Mutations in an antibody Fv directed at a Strongyloides UPF0506 domain-containing protein

The target was a UPF0506 domain-containing protein from Strongyloides, possibly a single domain of it: MITLFLLASITIVNSKRYCGSQLKNFVAKTCGFAGEPTPCLKNNAENDLDELCCKNSCTINDVKRECCWTKSCLDRCYPGKKYNSGQVW

The starting Fv, numbered sequentially along each chain, was: VH: QVQLQQPGAELVRPGASVKLSCKASGYDFNYDKMNWFKQRPDQGLEWIGRIWLLYDLIHYNQKFKDKAILTVDRSSSTAYMQLSSLTSEDSAVYYCTREYYDEDTDSGLEYWGQGTSVTVSS VL: DVVMTQTPLSLPVSLGDQASISCRSSQTVETFLGSIYLHWYLQKPGQSPKLLIYKVSNRASGVPDRFSGSGSGTDFTLKISRVEAEDLGVYFCSQDFLGDITFGGGTKLEIK

The predicted pose of the binder on its target:
């Protein structure tokens, strides 16, 4: 119960630093779609995620914001697959 | 429409400091990034640093970390850059730019202020 | 730091000519998903820079189709198929690979 009263540590517990291959793997796991070998992200997501996650620390929700499962994104990322729209964060 | 308003000119003495302003309108100031650039006529554009307002993250070009301090006033949607210990090497035009970000498109640095011409002279 | 090298420094042309501007990066600027954050800007006299091309080949809003970008690896090219008077000024390439921004030295497009 003492740890529940350390509100400042909640953010620290939920965030971690991810760089290079660790960031790639975290993004692939978090934003993976339909067994595709690469995730579909918003257009500037790689720069934003490096800044947020590698140069700083981030949570899974920060990465989820950069996943893009709209029909327009899926058509761009996976041409010819004709996926329907998916989850959007 | 996005607008970034900068004062046109500043005349300052060597060794002094100057605080340059960039007043933003027409977008969500508290979500986006604001970048600052230095341009001298013979040296092109140099990136000074960026503030990402959504996360309160500031990143400086290492060359400028002891020269520039980036701040914001969220209530007035104004970004500031303070330049310290001014020398003639600091005489330049300084631009603020909004780094635009959209889930389906990336326009790079589409929105620039008109620039502030800083002249350091005795 | 990624150094961007532009050639030529000055490009005199006649109106209606094709123009070609080269930009070389000191290292590969391709991300883990294969995006290349390489952009082109035009700065006309007395104005701030204006975005022309983003991510190698995508035209910014309102940019005429006579502007095209291409390239891969470390070598990138901006082409203007038919130069018009409003195209005169200084062209810059830039990169923001992993968020650190650098610009080339510029290429001045001017009338012969």
């Amino acid at each position: 119960m003492i740890t529940l009263f350390l509100l400042a540590s909640i953010t620290i517990v939920n965030s971690k630093r991810y760089c290079g291959s660790q960031l790639k793997n975290f993004v692939a796991k978090t934003c993976g779609f339909a067994g595709e070998p690469t995730p579909c992200l918003k257009n500037n997501a790689e720069n934003d995620l490096d800044e947020l996650c590698c140069k700083n620390s981030c949570t899974i929700n920060d990465v989820k914001r950069e996943c893009c499962w709209t029909k327009s994104c899926l058509d761009r990322c996976y041409p010819g697959k004709k996926y329907n729209s998916g989850q959007v964060w | 429409q996005v607008q970034l308003q900068q004062p046109g000119a500043e005349l300052v003495r060597p060794g002094a400091s100057v605080k340059l302003s960039c007043k933003a309108s027409g977008y969500d100031f508290n979500y986006d990034k604001m970048n600052w650039f230095k341009q001298r006529p013979d040296q092109g554009l140099e990136w000074i640093g960026r503030i990402w307002l959504l996360y309160d993250l500031i990143h400086y070009n290492q060359k400028f970390k002891d020269k520039a301090i980036l701040t914001v006033d969220r209530s007035s949607s104004t970004a500031y850059m303070q330049l310290s210990s001014l020398t003639s090497e600091d005489s330049a035009v300084y631009y603020c730019t909004r780094e635009y970000y959209d889930e389906d498109t990336d326009s790079g640095l589409e929105y620039w202020g008109q620039g502030t011409s800083v002249t350091v002279s005795s | 730091d990624v150094v961007m090298t532009q050639t030529p420094l000055s490009l005199p042309v006649s109106l209606g000519d094709q123009a070609s501007i080269s930009c070389r990066s000191s290292q590969t600027v391709e991300t883990f998903l294969g995006s290349i954050y390489l952009h082109w800007y035009l700065q006309k006299p007395g104005q701030s820079p204006k975005l022309l091309i983003y991510k190698v080949s995508n035209r910014a809003s309102g940019v005429p189709d006579r502007f095209s970008g291409s390239g891969s690896g470390t070598d990138f090219t901006l082409k203007i198929s038919r130069v018009e008077a409003e195209d005169l000024g200084v062209y810059f390439c830039s990169q923001d690979f992993l968020g650190d921004i650098t610009f080339g030295g510029g290429t001045k497009l001017e009338i012969k």

None of these antibodies was made or assayed; all structures and effects on binding were computed.

The first candidate carried leucine in place of heavy-chain Tyr55, isoleucine in place of heavy-chain Leu57 and leucine in place of heavy-chain Tyr101. Tyr55 had rested against target Leu52 and Leu57 against target Asn56, while Tyr101 had contacted target Lys42 and Asn44 and hydrogen-bonded to Glu66. The candidate ranked far worse than the starting design and could not be placed reliably on the target. Losing both aromatic rings may have mattered, but no mutation was isolated.

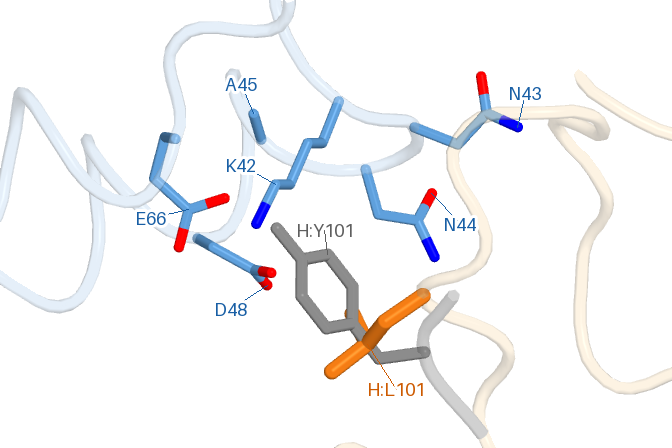
Leucine in place of heavy-chain Tyr101 near target Lys42, Asn44 and Glu66, with the old side chain gray, the new one orange and target residues blue. These views use one predicted model apiece and draw its polar contacts as dashes; some don't hold up in repeat predictions, and the text doesn't count them.

The next had methionine in place of heavy-chain Leu57, the neighbor of target Asn56, and asparagine in place of light-chain Thr31, which had hydrogen-bonded to target Glu46. The pair was predicted to be deleterious. The binding mode was uncertain, although asparagine may have reproduced the short threonine hydroxyl's bond poorly.

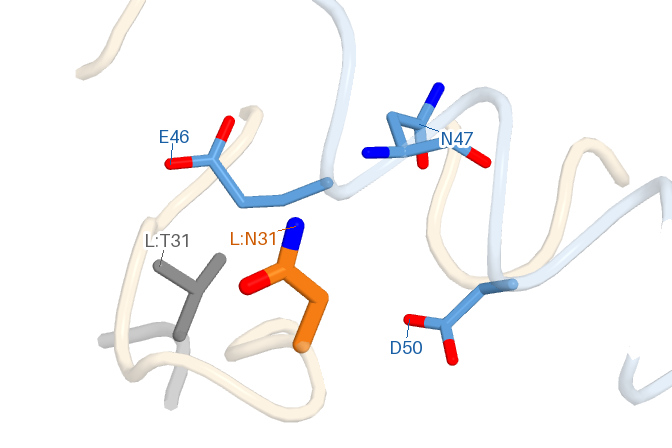
Asparagine in place of light-chain Thr31, with target Glu46, Asn47 and Asp50.

Arginine in place of light-chain Phe32 was combined with phenylalanine in place of light-chain Asp96. Phe32 had lain against target Lys24, Val27 and Glu46, and the Asp96 backbone had bonded to target Asn47. A large reduction in affinity was expected, and no dependable complex emerged. A positive charge beside Lys24 and Val27, or a bulky ring beside Asn47, could have been responsible.

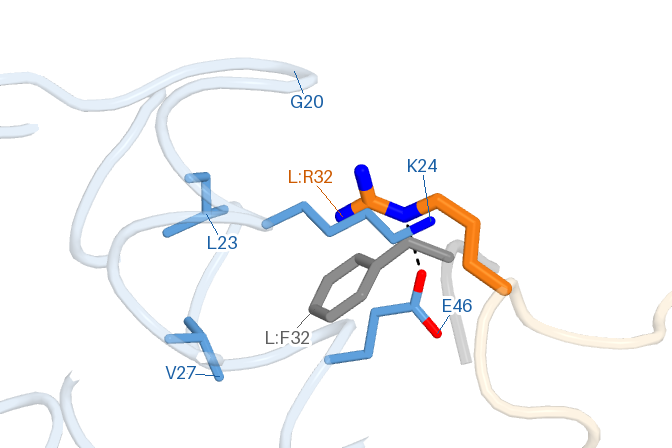
Arginine in place of light-chain Phe32, with target Leu23, Lys24, Val27 and Glu46.

Histidine in place of light-chain Gly34 altered a CDR-L1 residue that had only grazed target Glu46. This candidate ranked far worse, with no trustworthy pose. So slight a contact did not explain the result; the loop may have needed a backbone conformation that glycine adopts most easily.

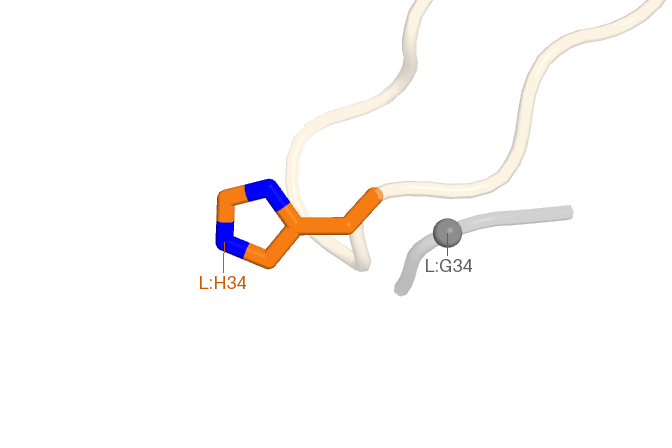
Histidine in place of light-chain Gly34.

Arginine in place of heavy-chain Leu57 was paired with aspartate in place of heavy-chain Glu103; the old residues had touched target Asn56 and Lys42, respectively. The combination was expected to enhance affinity and became the current lead. Arg57 only brushed target Leu52 and Asn56, whereas Asp103 hydrogen-bonded to target Ser72, which heavy-chain Asp104 released. Heavy-chain Asp106 and light-chain Phe32 gained backbone bonds to target Asn44 and Asp50, respectively, while light-chain Leu33 lost its bond to target Glu46. The benefit may have come from this resettling of the loops.

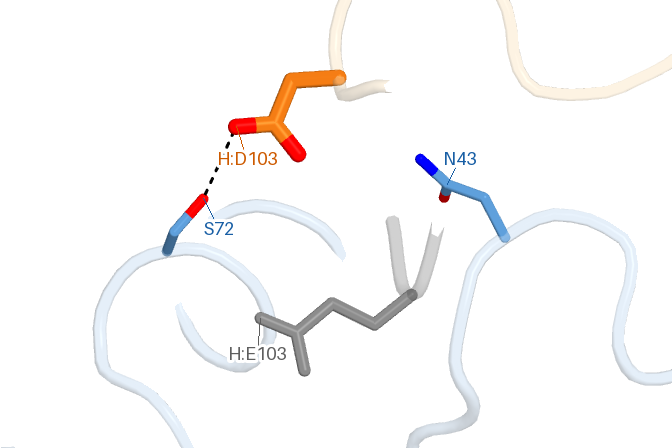
Overlay of aspartate in place of heavy-chain Glu103, with target Asn43 and Ser72.

The current lead then received leucine in place of heavy-chain Tyr101, threonine in place of light-chain Leu33 and valine in place of light-chain Leu98. Tyr101 had contacted target Asn44, and Leu33 target Lys24 and Glu46; Leu98 had touched target Asp50 and made backbone bonds to Asn47 and Lys55. The set was predicted to be strongly deleterious, and its placement was unresolved. Leu101 had again accompanied a large predicted loss, but never on its own.

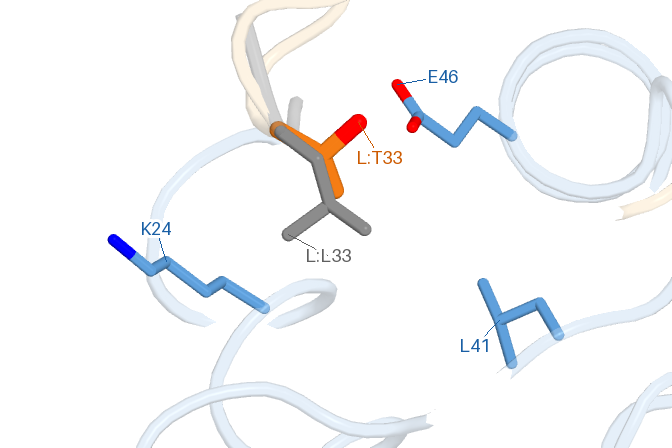
Overlay of threonine in place of light-chain Leu33, with target Lys24, Leu41 and Glu46.

Tyrosine in place of light-chain Phe32 added a hydroxyl to a ring now surrounded by target Leu23, Lys24, Val27, Glu46, Leu49 and Asp50. Affinity was expected to fall sharply. Tyr32 kept the backbone bond to Asp50 but lost its packing with Val27, Leu49 and Asp50, and heavy-chain Asp106 let go of target Asn43 and Asn44. The partly hydrophobic pocket probably had no room for a polar tip.

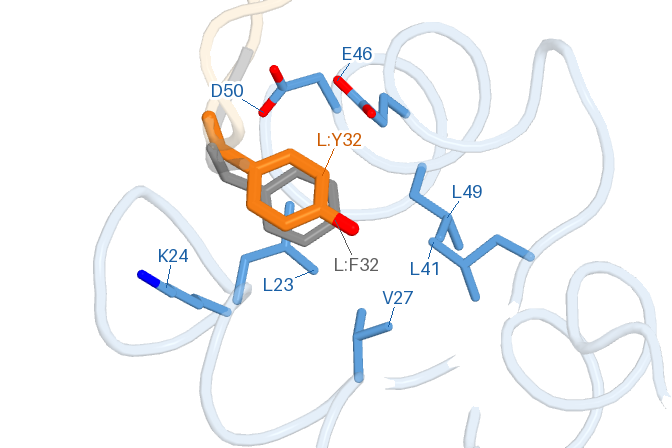
Tyrosine in place of light-chain Phe32, with target Leu23, Lys24, Val27 and Leu49.

Another candidate had, in the light chain, tyrosine in place of Leu33, tryptophan in place of Tyr37 and aspartate in place of Gly99. Leu33 had contacted target Lys24 and Glu46, Tyr37 had met target Asn47, and Gly99 had skimmed target Asn47 and Glu51. It ranked far worse and yielded no credible complex. Crowding by the larger rings and repulsion between Asp99 and Glu51 were both plausible causes.

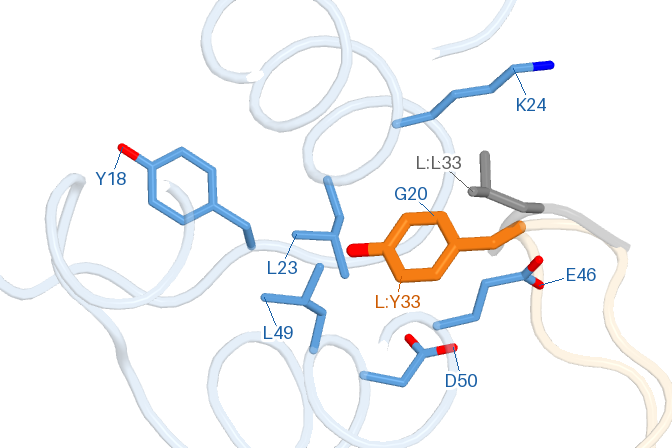
Overlay of tyrosine in place of light-chain Leu33, with target Leu23, Lys24 and Glu46.

Arginine in place of heavy-chain Glu99, tryptophan in place of heavy-chain Gly108 and serine in place of light-chain Leu98 were introduced together. Glu99 had sat close to the like-charged target Asp48, Gly108 had lacked any lasting contact, and Leu98 had lain against target Asp50, its backbone bonded to Asn47 and Lys55. This candidate ranked far better and took over as the current lead. Arg99 made no persistent contact, Trp108 covered target Asn43 and Asn44 and bonded to the Asn43 backbone, and Ser98 hydrogen-bonded to Asp50 and Lys55. Relief of repulsion, added packing and a polar partner for charged residues may each have helped, outweighing some lost backbone bonds.

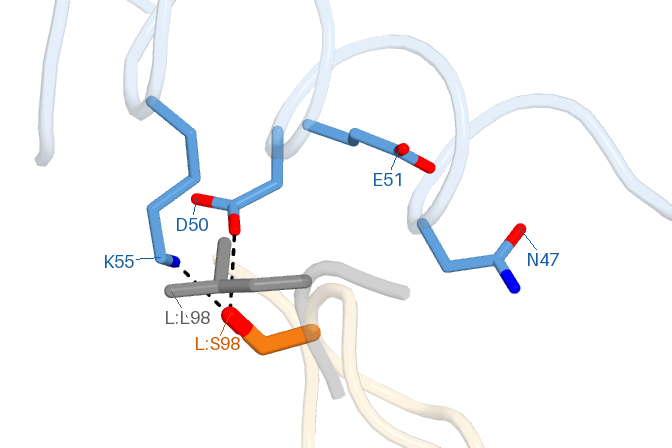
Serine in place of light-chain Leu98, with target Asn47, Asp50, Glu51 and Lys55.

Next came glutamate in place of heavy-chain Asp103, valine in place of light-chain Gly34 and glycine in place of light-chain Tyr37. Asp103 had by now contacted target Thr70 and Gly34 had grazed target Glu46, while Tyr37 had lain against target Glu46 and Asn47 and bonded to the Glu46 backbone. The predicted effect was strongly deleterious. Glu103 retained Thr70 and added a salt bridge to target Lys42, but neither Val34 nor Gly37 held a contact. The salt bridge apparently could not offset removing the ring and altering the loop glycine.

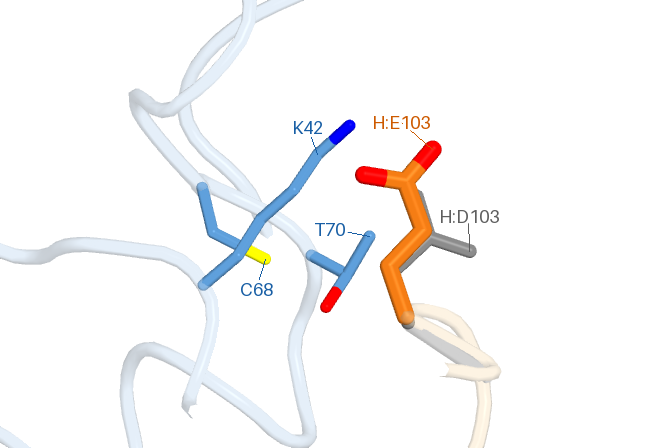
Glutamate in place of heavy-chain Asp103, with target Lys42, Cys68 and Thr70.

Histidine in place of heavy-chain Tyr101 changed a ring that had touched target Lys42, Asn43 and Asn44 and bonded to the Asn43 backbone. The mutation was predicted to be beneficial and was carried into the current lead. His101 kept Lys42 and Asn43, including the bond, and exchanged Asn44 for target Cys68. Heavy-chain Arg99 reached Asn44, and light-chain Tyr54 bonded to Asn43, although heavy-chain Trp108 and light-chain Lys55 each lost a bond there. A smaller polar ring may have fitted this polar loop more comfortably.

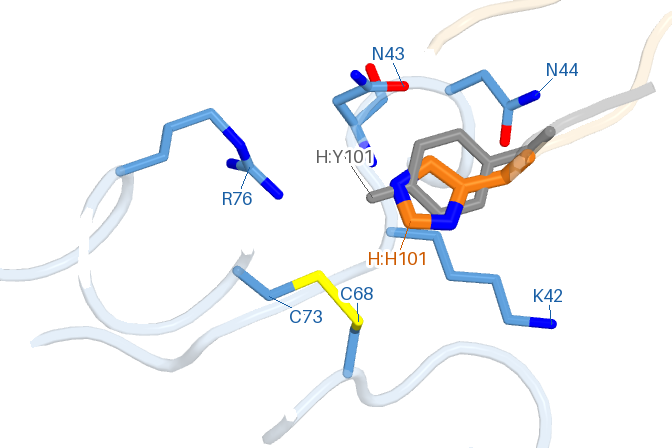
Histidine in place of heavy-chain Tyr101, with target Lys42, Asn43, Asn44 and Cys68.

A light-chain set comprised aspartate in place of Thr31, serine in place of Lys55 and leucine in place of Asp96. These residues had hydrogen-bonded to target Glu46, the Asn43 backbone and Asn47, respectively. Affinity was expected to drop steeply, and the modelled complex was unreliable. Likely causes were the disruption of these bonds and an acid placed beside Glu46.

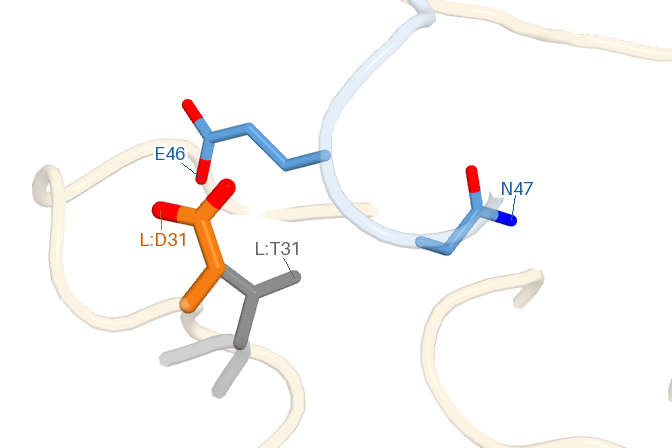
Overlay of aspartate in place of light-chain Thr31, with target Glu46 and Asn47.

Asparagine in place of heavy-chain His59 and serine in place of heavy-chain Thr105 accompanied glutamine in place of light-chain Tyr37. His59 had bonded to target Glu51, Thr105 had brushed target Ser72, and Tyr37 had engaged target Glu46 and Asn47. The candidate ranked far worse. All the new residues made only marginal contact with those partners, and light-chain Ser98 lost its bond to target Asp50. The amides probably lacked the reach and surface of the rings.

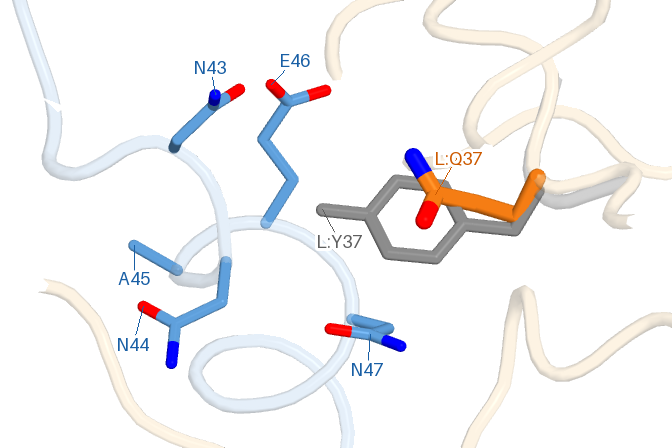
Glutamine in place of light-chain Tyr37, with target Glu46 and Asn47.

In heavy-chain CDR-H3, asparagine in place of His101 was joined by threonine in place of Asp104 and tyrosine in place of Thr105. His101 had contacted target Lys42, Asn43 and Cys68, the Asp104 backbone had bonded to target Ser72, and Thr105 had grazed it. The combination was predicted to be neutral and was not retained. Asn101 kept only Lys42, while the Ser72 contacts persisted, being backbone-mediated or marginal. A new salt bridge from heavy-chain Asp103 to Lys42 may have compensated.

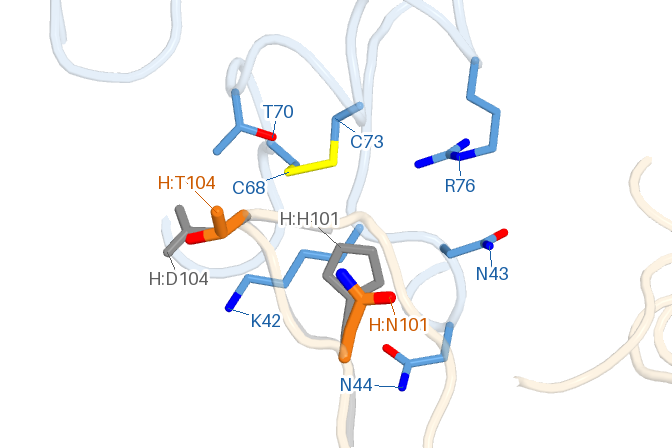
Asparagine in place of heavy-chain His101 and threonine in place of Asp104, with target Lys42, Asn43, Cys68 and Thr70.

Tryptophan in place of light-chain Tyr37 was also examined alone, the tyrosine having rested on target Glu46 and Asn47 and bonded to the Glu46 backbone. It was expected to reduce affinity. Trp37 kept the packing and reached target Asn44, but the bond disappeared, as did those from light-chain Asp96 to target Asn47 and Ser98 to target Asp50. Extra ring surface seemingly could not replace the hydroxyl.

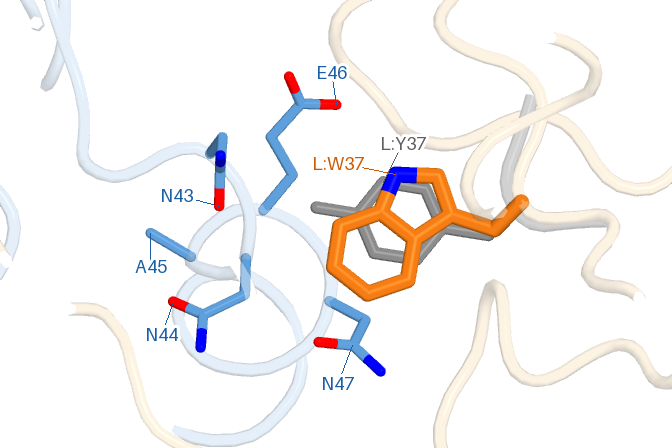
Tryptophan in place of light-chain Tyr37, with target Asn44, Glu46 and Asn47.

The best design overall carried heavy-chain Arg57, Arg99, His101, Asp103 and Trp108 with light-chain Ser98. It ranked far better than the start and had a confidently predicted interface. Its sequence was: VH: QVQLQQPGAELVRPGASVKLSCKASGYDFNYDKMNWFKQRPDQGLEWIGRIWLLYDRIHYNQKFKDKAILTVDRSSSTAYMQLSSLTSEDSAVYYCTRRYHDDDTDSWLEYWGQGTSVTVSS VL: DVVMTQTPLSLPVSLGDQASISCRSSQTVETFLGSIYLHWYLQKPGQSPKLLIYKVSNRASGVPDRFSGSGSGTDFTLKISRVEAEDLGVYFCSQDFSGDITFGGGTKLEIK

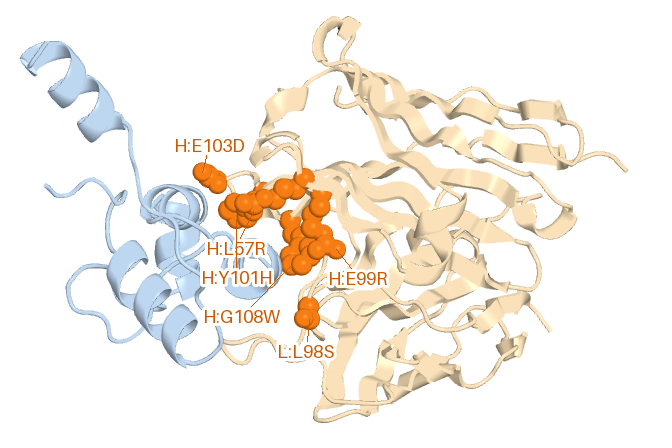
The final complex, with the target pale blue, the binder pale orange and side chains differing from the start as orange spheres.

The predictions favored basic or hydrogen-bonding partners for the target's acidic helix: heavy-chain Lys33, Arg50 and His59 around Asp48 and Glu51, and light-chain Thr31, Ser35 and Ser98 at Glu46 and Asp50. They favored phenylalanine at light-chain 32 against target Leu23, Val27 and Leu49, tyrosine at light-chain 37, and glycine at light-chain 34. Heavy-chain His101 and Trp108 suited the target loop from Lys42 to Asn44, with Trp52 and Tyr55 covering target Leu52 and Asp106 pairing with target Arg76, while heavy-chain 104 and 105 appeared tolerant. The clearest changes to avoid were a hydroxyl on light-chain Phe32, histidine at light-chain 34 and tryptophan at light-chain 37. Acids facing the acidic helix and leucine at heavy-chain 101 also looked unfavorable, though only on the evidence of combined mutations.